Q: The nanobody here covers a patch of the target where helix, strands and loops meet, and where acidic side chains lie close to greasy ones. The target is a DUF1257 domain-containing protein from bacteria. Both chains are numbered sequentially from their first residue.
Target sequence: MSRIVSIQTELRDAEILQECLEKLDCQVLYQKEGIRMPRARKPVQFLIHASGGTCGFRLTPEGRYEFVTDDMLLSRQQEFLQRLTQQYAYRKILKDAKAAGYHVVQEEVRGDRTIKLVVRKW
Starting nanobody sequence: QVQLVESGGGLVQAGDSLRLSCAASGLTFISYVMGWFRQAPGREREFVASINSNDGEMYGTDSVKGRFAISRDNAKNTMYLQMNSLKPEDTAVYYCAAISQTGKLLTPQYWGQGTQVTVSS

Predicted structure:
């Protein structure tokens, strides 16, 4: 029968993750202190009610989020996780560029789902 | 000053019904998603149900689906939780929350002090 599994991710920044999740068409509940996820032994900071079922993100002691879901639902949520990871990487690049004094002058989403950004410092 | 005051908790028998109320003041009630959370002894706080202001869309955890119904009266700045077919596992302190929404992200901002619900077998 199904089990709750945790998949390690490279997602670290809660604010960027919140921005990414705000753009999705599923309901997300955020609580820094954590919210109980059914059948999970540890709370999650982001509880997500997606069409494929309930999932979440739990902050680990190492500072990375784990994706928490039922193992029977993971394949159905693969596109969701891929899109989220792409959006996170894009926003992380923008945040880092702005902190270094750059601003975006060109943005393009290519057919292989990579994002081209041209930035310059002024 | 924002205040959320829950009422309606108590001791009941399994199978009974109970109606919780949450009276809100000091905020623009229609601007918030309103929600119920609960915390049983020795467990983390659990989401129970929430209700949007604009269309009354509701979300609820699976364990209460079909048994609990959430509603709100925007004219009275009050939210309700109708709890039917209560089970001992529903025993918890129930908290009202005023939840800000940005897109699809819900972030509880204000909490009540809680009301105890105890369901004996």
What does each side bring to the contact?

A: Everything here, structures and outcomes alike, is computed; nothing has been measured. On the target, Gln18, Glu19 and Glu22 lie in helices, Val28 to Gln31 and His49 in strands, and Leu24 to Gln27, Ile35, Arg36 and Pro43 in loops. On the binder, framework residues Phe37 and Phe47 pack against the target's Leu29, while Glu46 forms a salt bridge with its Arg36. Tyr59, in CDR2, rests on Gln27. CDR3 supplies much of the rest: Thr102 meets Glu22, Lys104 lies along Asp25 and Cys26, Leu105 fills a space among Gln18, Glu22, Val28 and Phe46, and Leu106 covers Gln27 and Leu29.

Q: Start with Lys104Gly in CDR3. What happens when that long, charged side chain is removed?

A: The replacement is predicted to diminish binding, so the starting design stays the best design so far. Lys104 packs on the target's Asp25 and Cys26, and its backbone hydrogen-bonds with the backbone of Val28. With Gly104, the model no longer settles on a reliable placement. A likely reason is that glycine has no side chain to cover this spot, and no positive charge to set near Asp25.

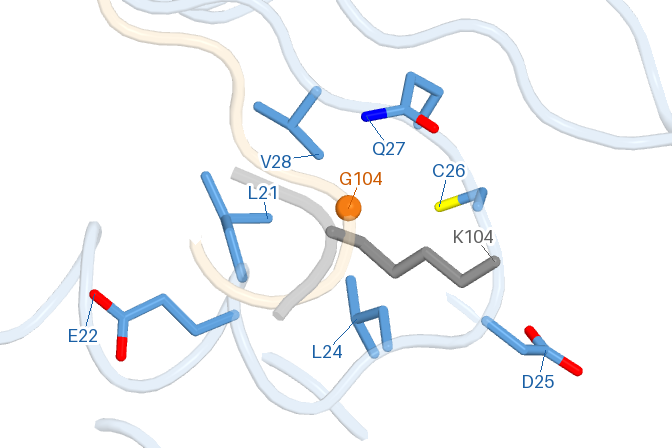
Lys104Gly laid onto the earlier design's pose, with the old side chain in gray, the new one in orange and the target's Leu21, Glu22, Leu24, Asp25, Cys26, Gln27 and Val28 in blue. Throughout, dashed lines are the polar contacts of just the one model drawn; some don't hold up in repeat predictions, and the text doesn't count them.

Q: Next is Tyr59Phe in CDR2, which removes one hydroxyl and keeps the ring. How does that mutant fare?

A: It is predicted to boost binding by a large margin and becomes the best design so far. Tyr59 packs on the target's Gln27; Phe59 packs on Gln27 and also on His49. Elsewhere, the binder's Lys104 gains a backbone hydrogen bond with Glu22 and packing on Leu24. The less polar ring may simply suit this spot better, though the changes around Lys104 could contribute too.

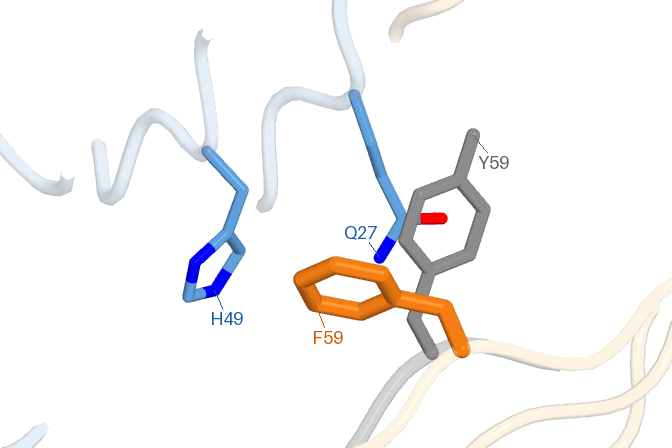
Tyr59Phe beside the target's Gln27 and His49.

Q: With Phe59 in place, take Leu106Val in CDR3. Can a slightly smaller greasy side chain do the same job?

A: Not according to the predictions: binding is expected to diminish greatly, and the mutant is set aside. Leu106 packs on the target's Gln27 and Leu29, while its backbone pairs with Val28 and Tyr30. With Val106, no dependable arrangement emerges. Valine is still hydrophobic, so the loss probably reflects its smaller size or different shape.

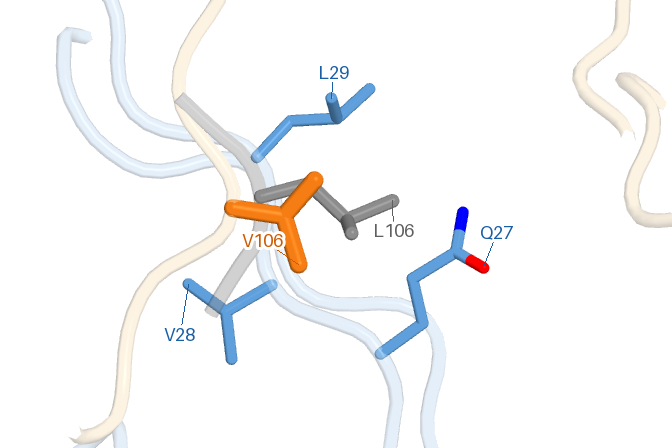
Leu106Val laid onto the earlier design's pose, with the target's Gln27, Val28 and Leu29.

Q: What about Gly103Arg, which puts a large, positive side chain into CDR3 close to the target's Glu22?

A: It is predicted to diminish binding by a wide margin, so Gly103 stays. The glycine makes only marginal contact with Glu22, and the mutant yields no trustworthy pose in which Arg103 could be seen to do more. Opposite charges might have been expected to help; perhaps the bulk is poorly tolerated at this point in the loop.

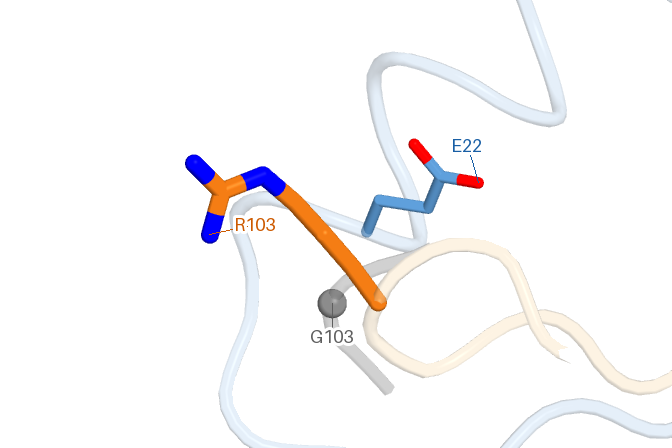
Gly103Arg near the target's Glu22.

Q: Leu105Ala trims another CDR3 side chain down to a single methyl group. What does that do?

A: Binding is again predicted to diminish greatly, and the best design so far is unchanged. Leu105 packs among the target's Gln18, Glu22 and Val28, but the alanine mutant has no well-defined placement. Alanine is probably too small to fill the space leucine occupies.

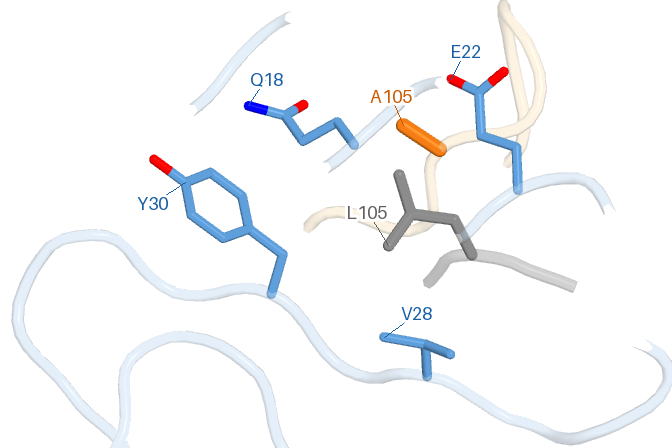
Leu105Ala laid onto the earlier design's pose, with the target's Gln18, Glu22, Val28 and Tyr30.

Q: Thr107Ala is also a trimming, but at a CDR3 residue that only grazes the target's Tyr30. Does it matter?

A: It does in the model: the replacement is predicted to diminish binding severely, and Thr107 is kept. The mutant loses its dependable pose altogether. So slight a contact does not account for so large a drop, although the smaller side chain does leave less to set against Tyr30.

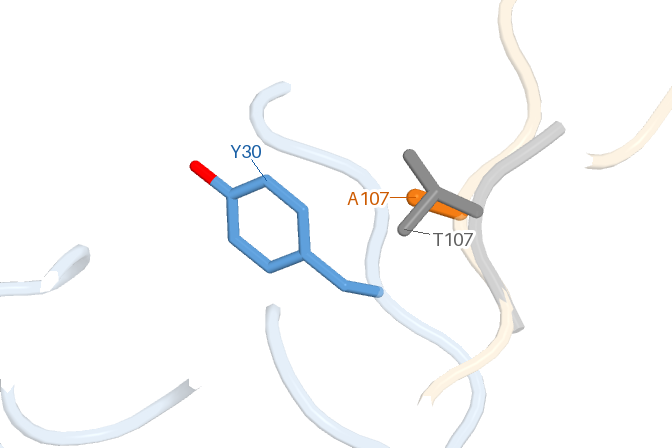
Thr107Ala near the target's Tyr30.

Q: Back to position 106, now with Leu106Tyr, a larger and aromatic side chain. Does it fit?

A: The mutant is predicted to diminish binding, though less drastically than Leu106Val, and it is not carried forward. Tyr106 keeps every contact listed for Leu106: packing on the target's Gln27 and Leu29, and backbone hydrogen bonds with Val28 and Tyr30. The differences appear at the binder's Lys104, which gains a salt bridge with Asp25 but loses its backbone bond with Glu22 and its packing on Leu24. Tyrosine's extra bulk may disturb the neighbouring loop.

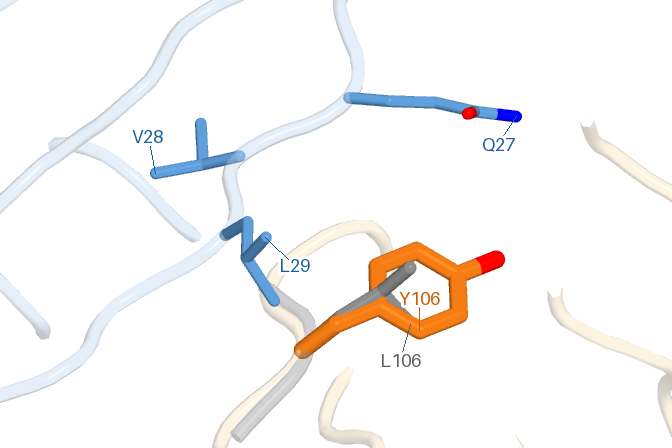
Leu106Tyr with the target's Gln27, Val28 and Leu29.

Q: Leu106Ile keeps the same atoms as leucine but branches them differently. Is that close enough?

A: No. It is predicted to diminish binding by a large margin, so Leu106 remains. The leucine's packing on the target's Gln27 and Leu29 can't be confirmed for Ile106, because the model offers no convincing pose. Since the two side chains match in size and greasiness, shape is the likelier issue.

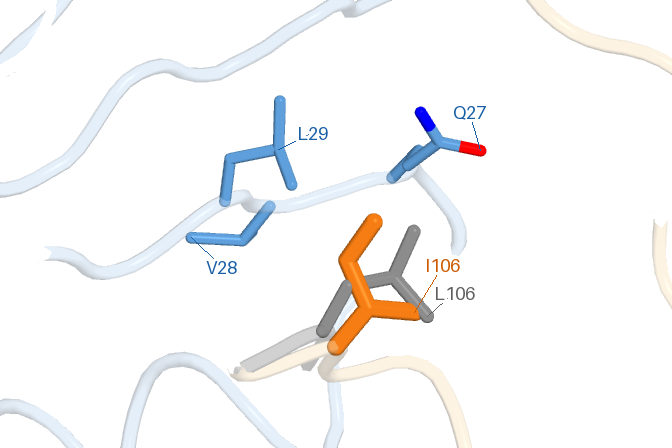
Leu106Ile laid onto the earlier design's pose, with the target's Gln27, Val28 and Leu29.

Q: At position 107, Thr107Ile goes the other way from alanine, towards something larger and greasier. What is the outcome?

A: This replacement is predicted to boost binding, and the mutant becomes the best design so far, now carrying Phe59 and Ile107. Thr107 just brushes the target's Tyr30, whereas Ile107 packs against it. A larger hydrophobic side chain plausibly makes better use of the tyrosine's ring.

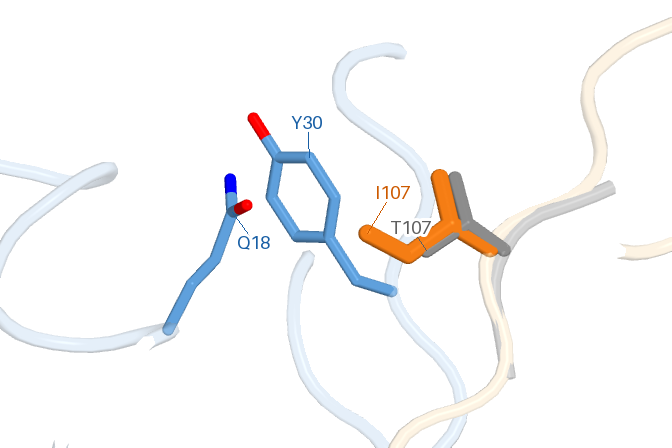
Thr107Ile with the target's Gln18 and Tyr30.

Q: Does Ile107 change the answer for its neighbour? Here is Leu106Ile again, made on the updated design.

A: The answer holds: binding is predicted to diminish greatly, and Leu106 stays. Leucine's contacts with the target's Gln27, Leu29, Val28 and Tyr30 are once more replaced by an uncertain placement. The same inference applies, that the branching of isoleucine suits this site poorly, with or without Ile107 beside it.

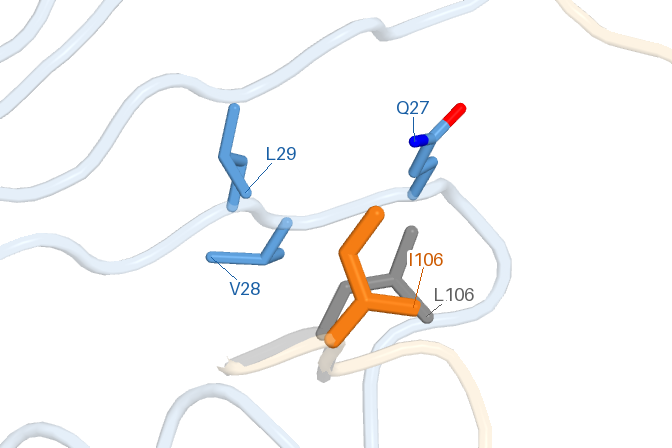
Leu106Ile, made on the design carrying Ile107, with the target's Gln27, Val28 and Leu29.

Q: Lys104Arg swaps one long, positive side chain for another. Does the model tell them apart?

A: Hardly: predicted binding is about the same, and Lys104 is retained. Both residues pack on the target's Asp25 and Cys26, and both form backbone hydrogen bonds with Glu22 and Val28. Arg104 adds packing on Leu24 without a clear gain. Keeping the positive charge and the length probably keeps most of what matters here.

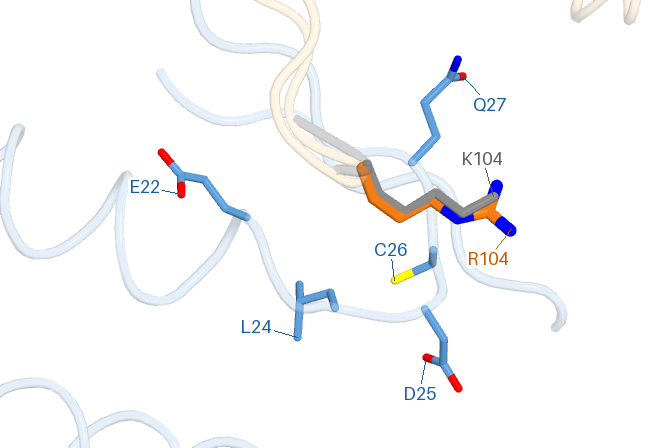
Lys104Arg with the target's Glu22, Leu24, Asp25, Cys26 and Gln27.

Q: Gly103Arg can also be repeated now that Ile107 is present. How does the mutant do on this background?

A: It is still predicted to diminish binding by a large margin, and Gly103 is kept. This time there is a pose to examine, and in it Arg103 touches the target's Glu22 no more than glycine does, with no salt bridge. The binder's Lys104 gains a salt bridge with Asp25 but loses its packing there. These contacts don't explain the size of the drop; a cost of adding bulk at 103 remains only a possibility.

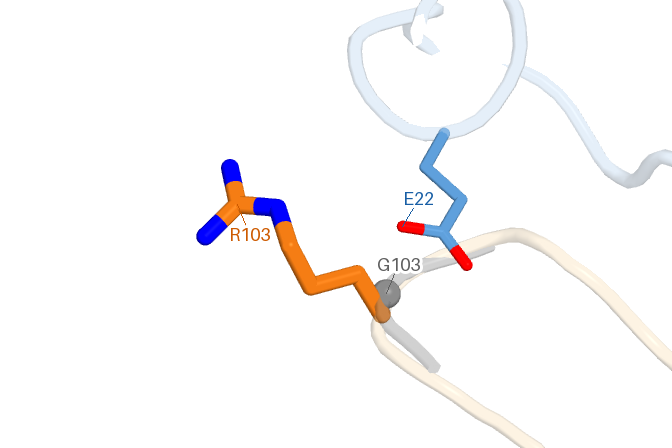
Gly103Arg, made on the design carrying Ile107, near the target's Glu22.

Q: In CDR2, Ser50Tyr exchanges a small polar residue at the margin of the interface for a large aromatic one. Does the extra surface help?

A: It doesn't appear to: the replacement is predicted to diminish binding, and Ser50 stays. Serine has only a glancing contact with the target's Gln27, and so does Tyr50 despite its size. The binder's Lys104 newly packs on Gln27, yet the outcome is worse. The contacts leave this unexplained, though the added bulk clearly earns little contact of its own.

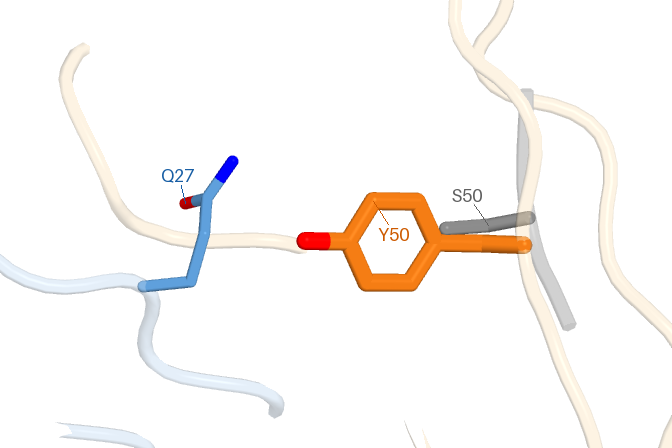
Ser50Tyr near the target's Gln27.

Q: Leu105Pro puts a rigid ring at the position where alanine was tried earlier. What follows?

A: Binding is predicted to diminish greatly, and Leu105 is kept. Its packing on the target's Gln18, Glu22 and Val28 gives way to a mutant with no clear way of docking. Proline is smaller than leucine and restricts the backbone, and either property could be at fault.

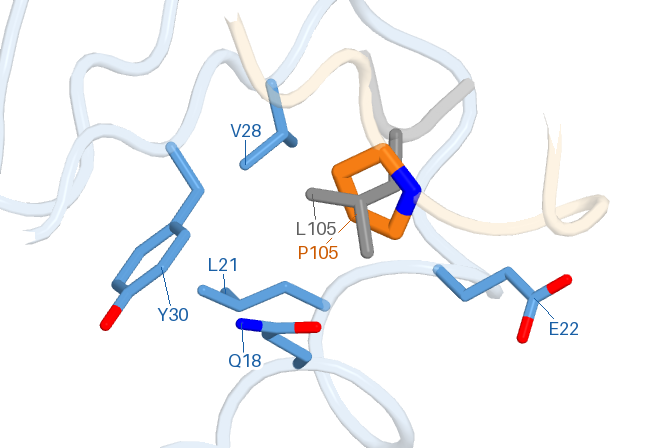
Leu105Pro with the target's Gln18, Leu21, Glu22, Val28 and Tyr30.

Q: Phe59Leu asks whether the aromatic ring gained earlier in CDR2 is really needed. Is it?

A: Perhaps not, since predicted binding is roughly unchanged; Phe59 is retained all the same. Phe59 packs on the target's Gln27 and His49, while Leu59 makes no lasting contact. The binder's Met58 now packs on both of those residues, and Glu46 packs on Arg36. These new contacts may compensate for the lost ring.

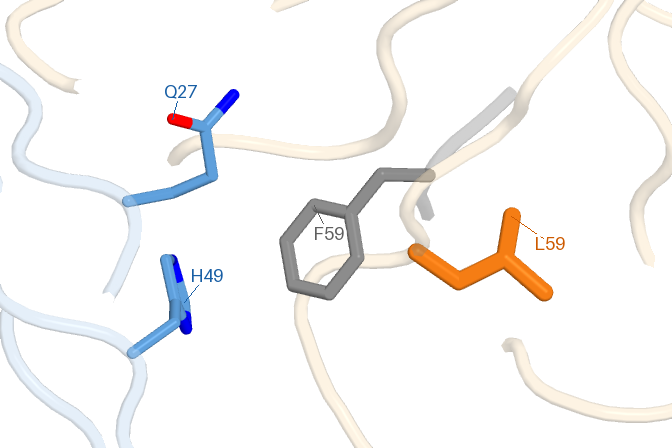
Phe59Leu beside the target's Gln27 and His49.

Q: Thr102Arg places a long, positive side chain in CDR3, facing the target's helical acids. How does this one turn out?

A: It is predicted to boost binding, and the mutant becomes the best design so far. Thr102 packs on the target's Glu22; Arg102 keeps that packing, adds a salt bridge with Glu22 and hydrogen-bonds to Gln18. Elsewhere, the binder's Phe37 gains packing on Ile35, and Glu46 on Arg36. Opposite charges meeting at Glu22 offer the simplest explanation, though the other gains may contribute.

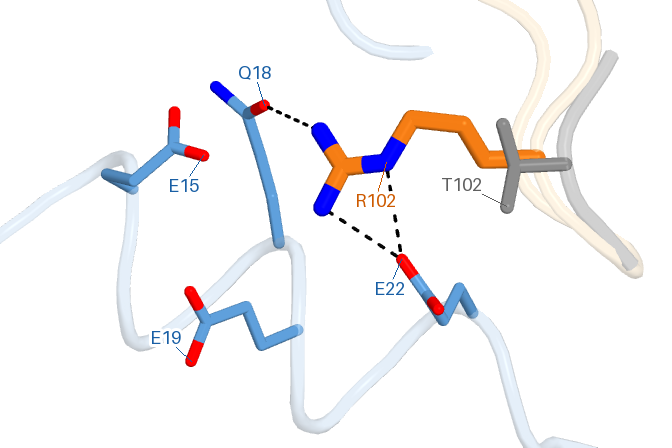
Thr102Arg with the target's Glu15, Gln18, Glu19 and Glu22.

Q: Which design stands at the end, and what does it teach about this target?

A: The overall best carries Tyr59Phe, Thr107Ile and Thr102Arg, and its predicted binding is far better than that of the starting nanobody.
Final nanobody sequence: QVQLVESGGGLVQAGDSLRLSCAASGLTFISYVMGWFRQAPGREREFVASINSNDGEMFGTDSVKGRFAISRDNAKNTMYLQMNSLKPEDTAVYYCAAISQRGKLLIPQYWGQGTQVTVSS

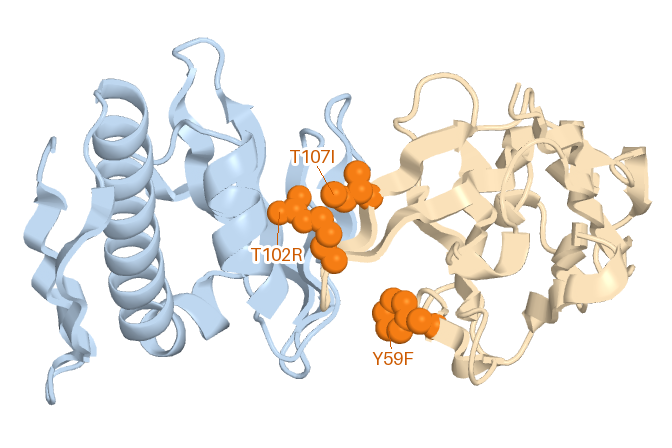
The whole final complex, with the target in pale blue, the binder in pale orange and the side chains that differ from the start shown as orange spheres.

Q: So what does this target want from a binder?

A: The predictions favor a CDR3 that is greasy in the middle and positive where it meets acids. Positions 105 and 106 both favor leucine: alanine and proline fail at 105, while valine, isoleucine and tyrosine all fall short at 106, so hydrophobic character alone is not enough. Position 107 favors a larger hydrophobic residue against the target's Tyr30, with isoleucine ahead of threonine and alanine far behind.

Charge depends on exact placement. Arginine at 102 pairs with the target's Glu22, but at neighbouring 103 it is predicted to be harmful on both backgrounds tried, so glycine belongs there. Position 104 favors a long, positive side chain near Asp25, with lysine and arginine about equal and glycine worse.

In CDR2, position 59 does better without tyrosine's hydroxyl. Phenylalanine and leucine come out alike, so a hydrophobic residue seems to matter more than a ring. At 50, small serine is preferred to bulky tyrosine.

The framework contacts, with Phe37 and Phe47 on Leu29 and Glu46 on Arg36, persist in the final model but were never varied, so their importance is untested. The binder's Arg43 also sits close to the target's Arg36, a pairing of like charges that may be unfavorable. What to avoid, then, is trimming or reshaping the two central leucines, adding bulk at 50 or 103, and assuming that any positive charge near an acid will help.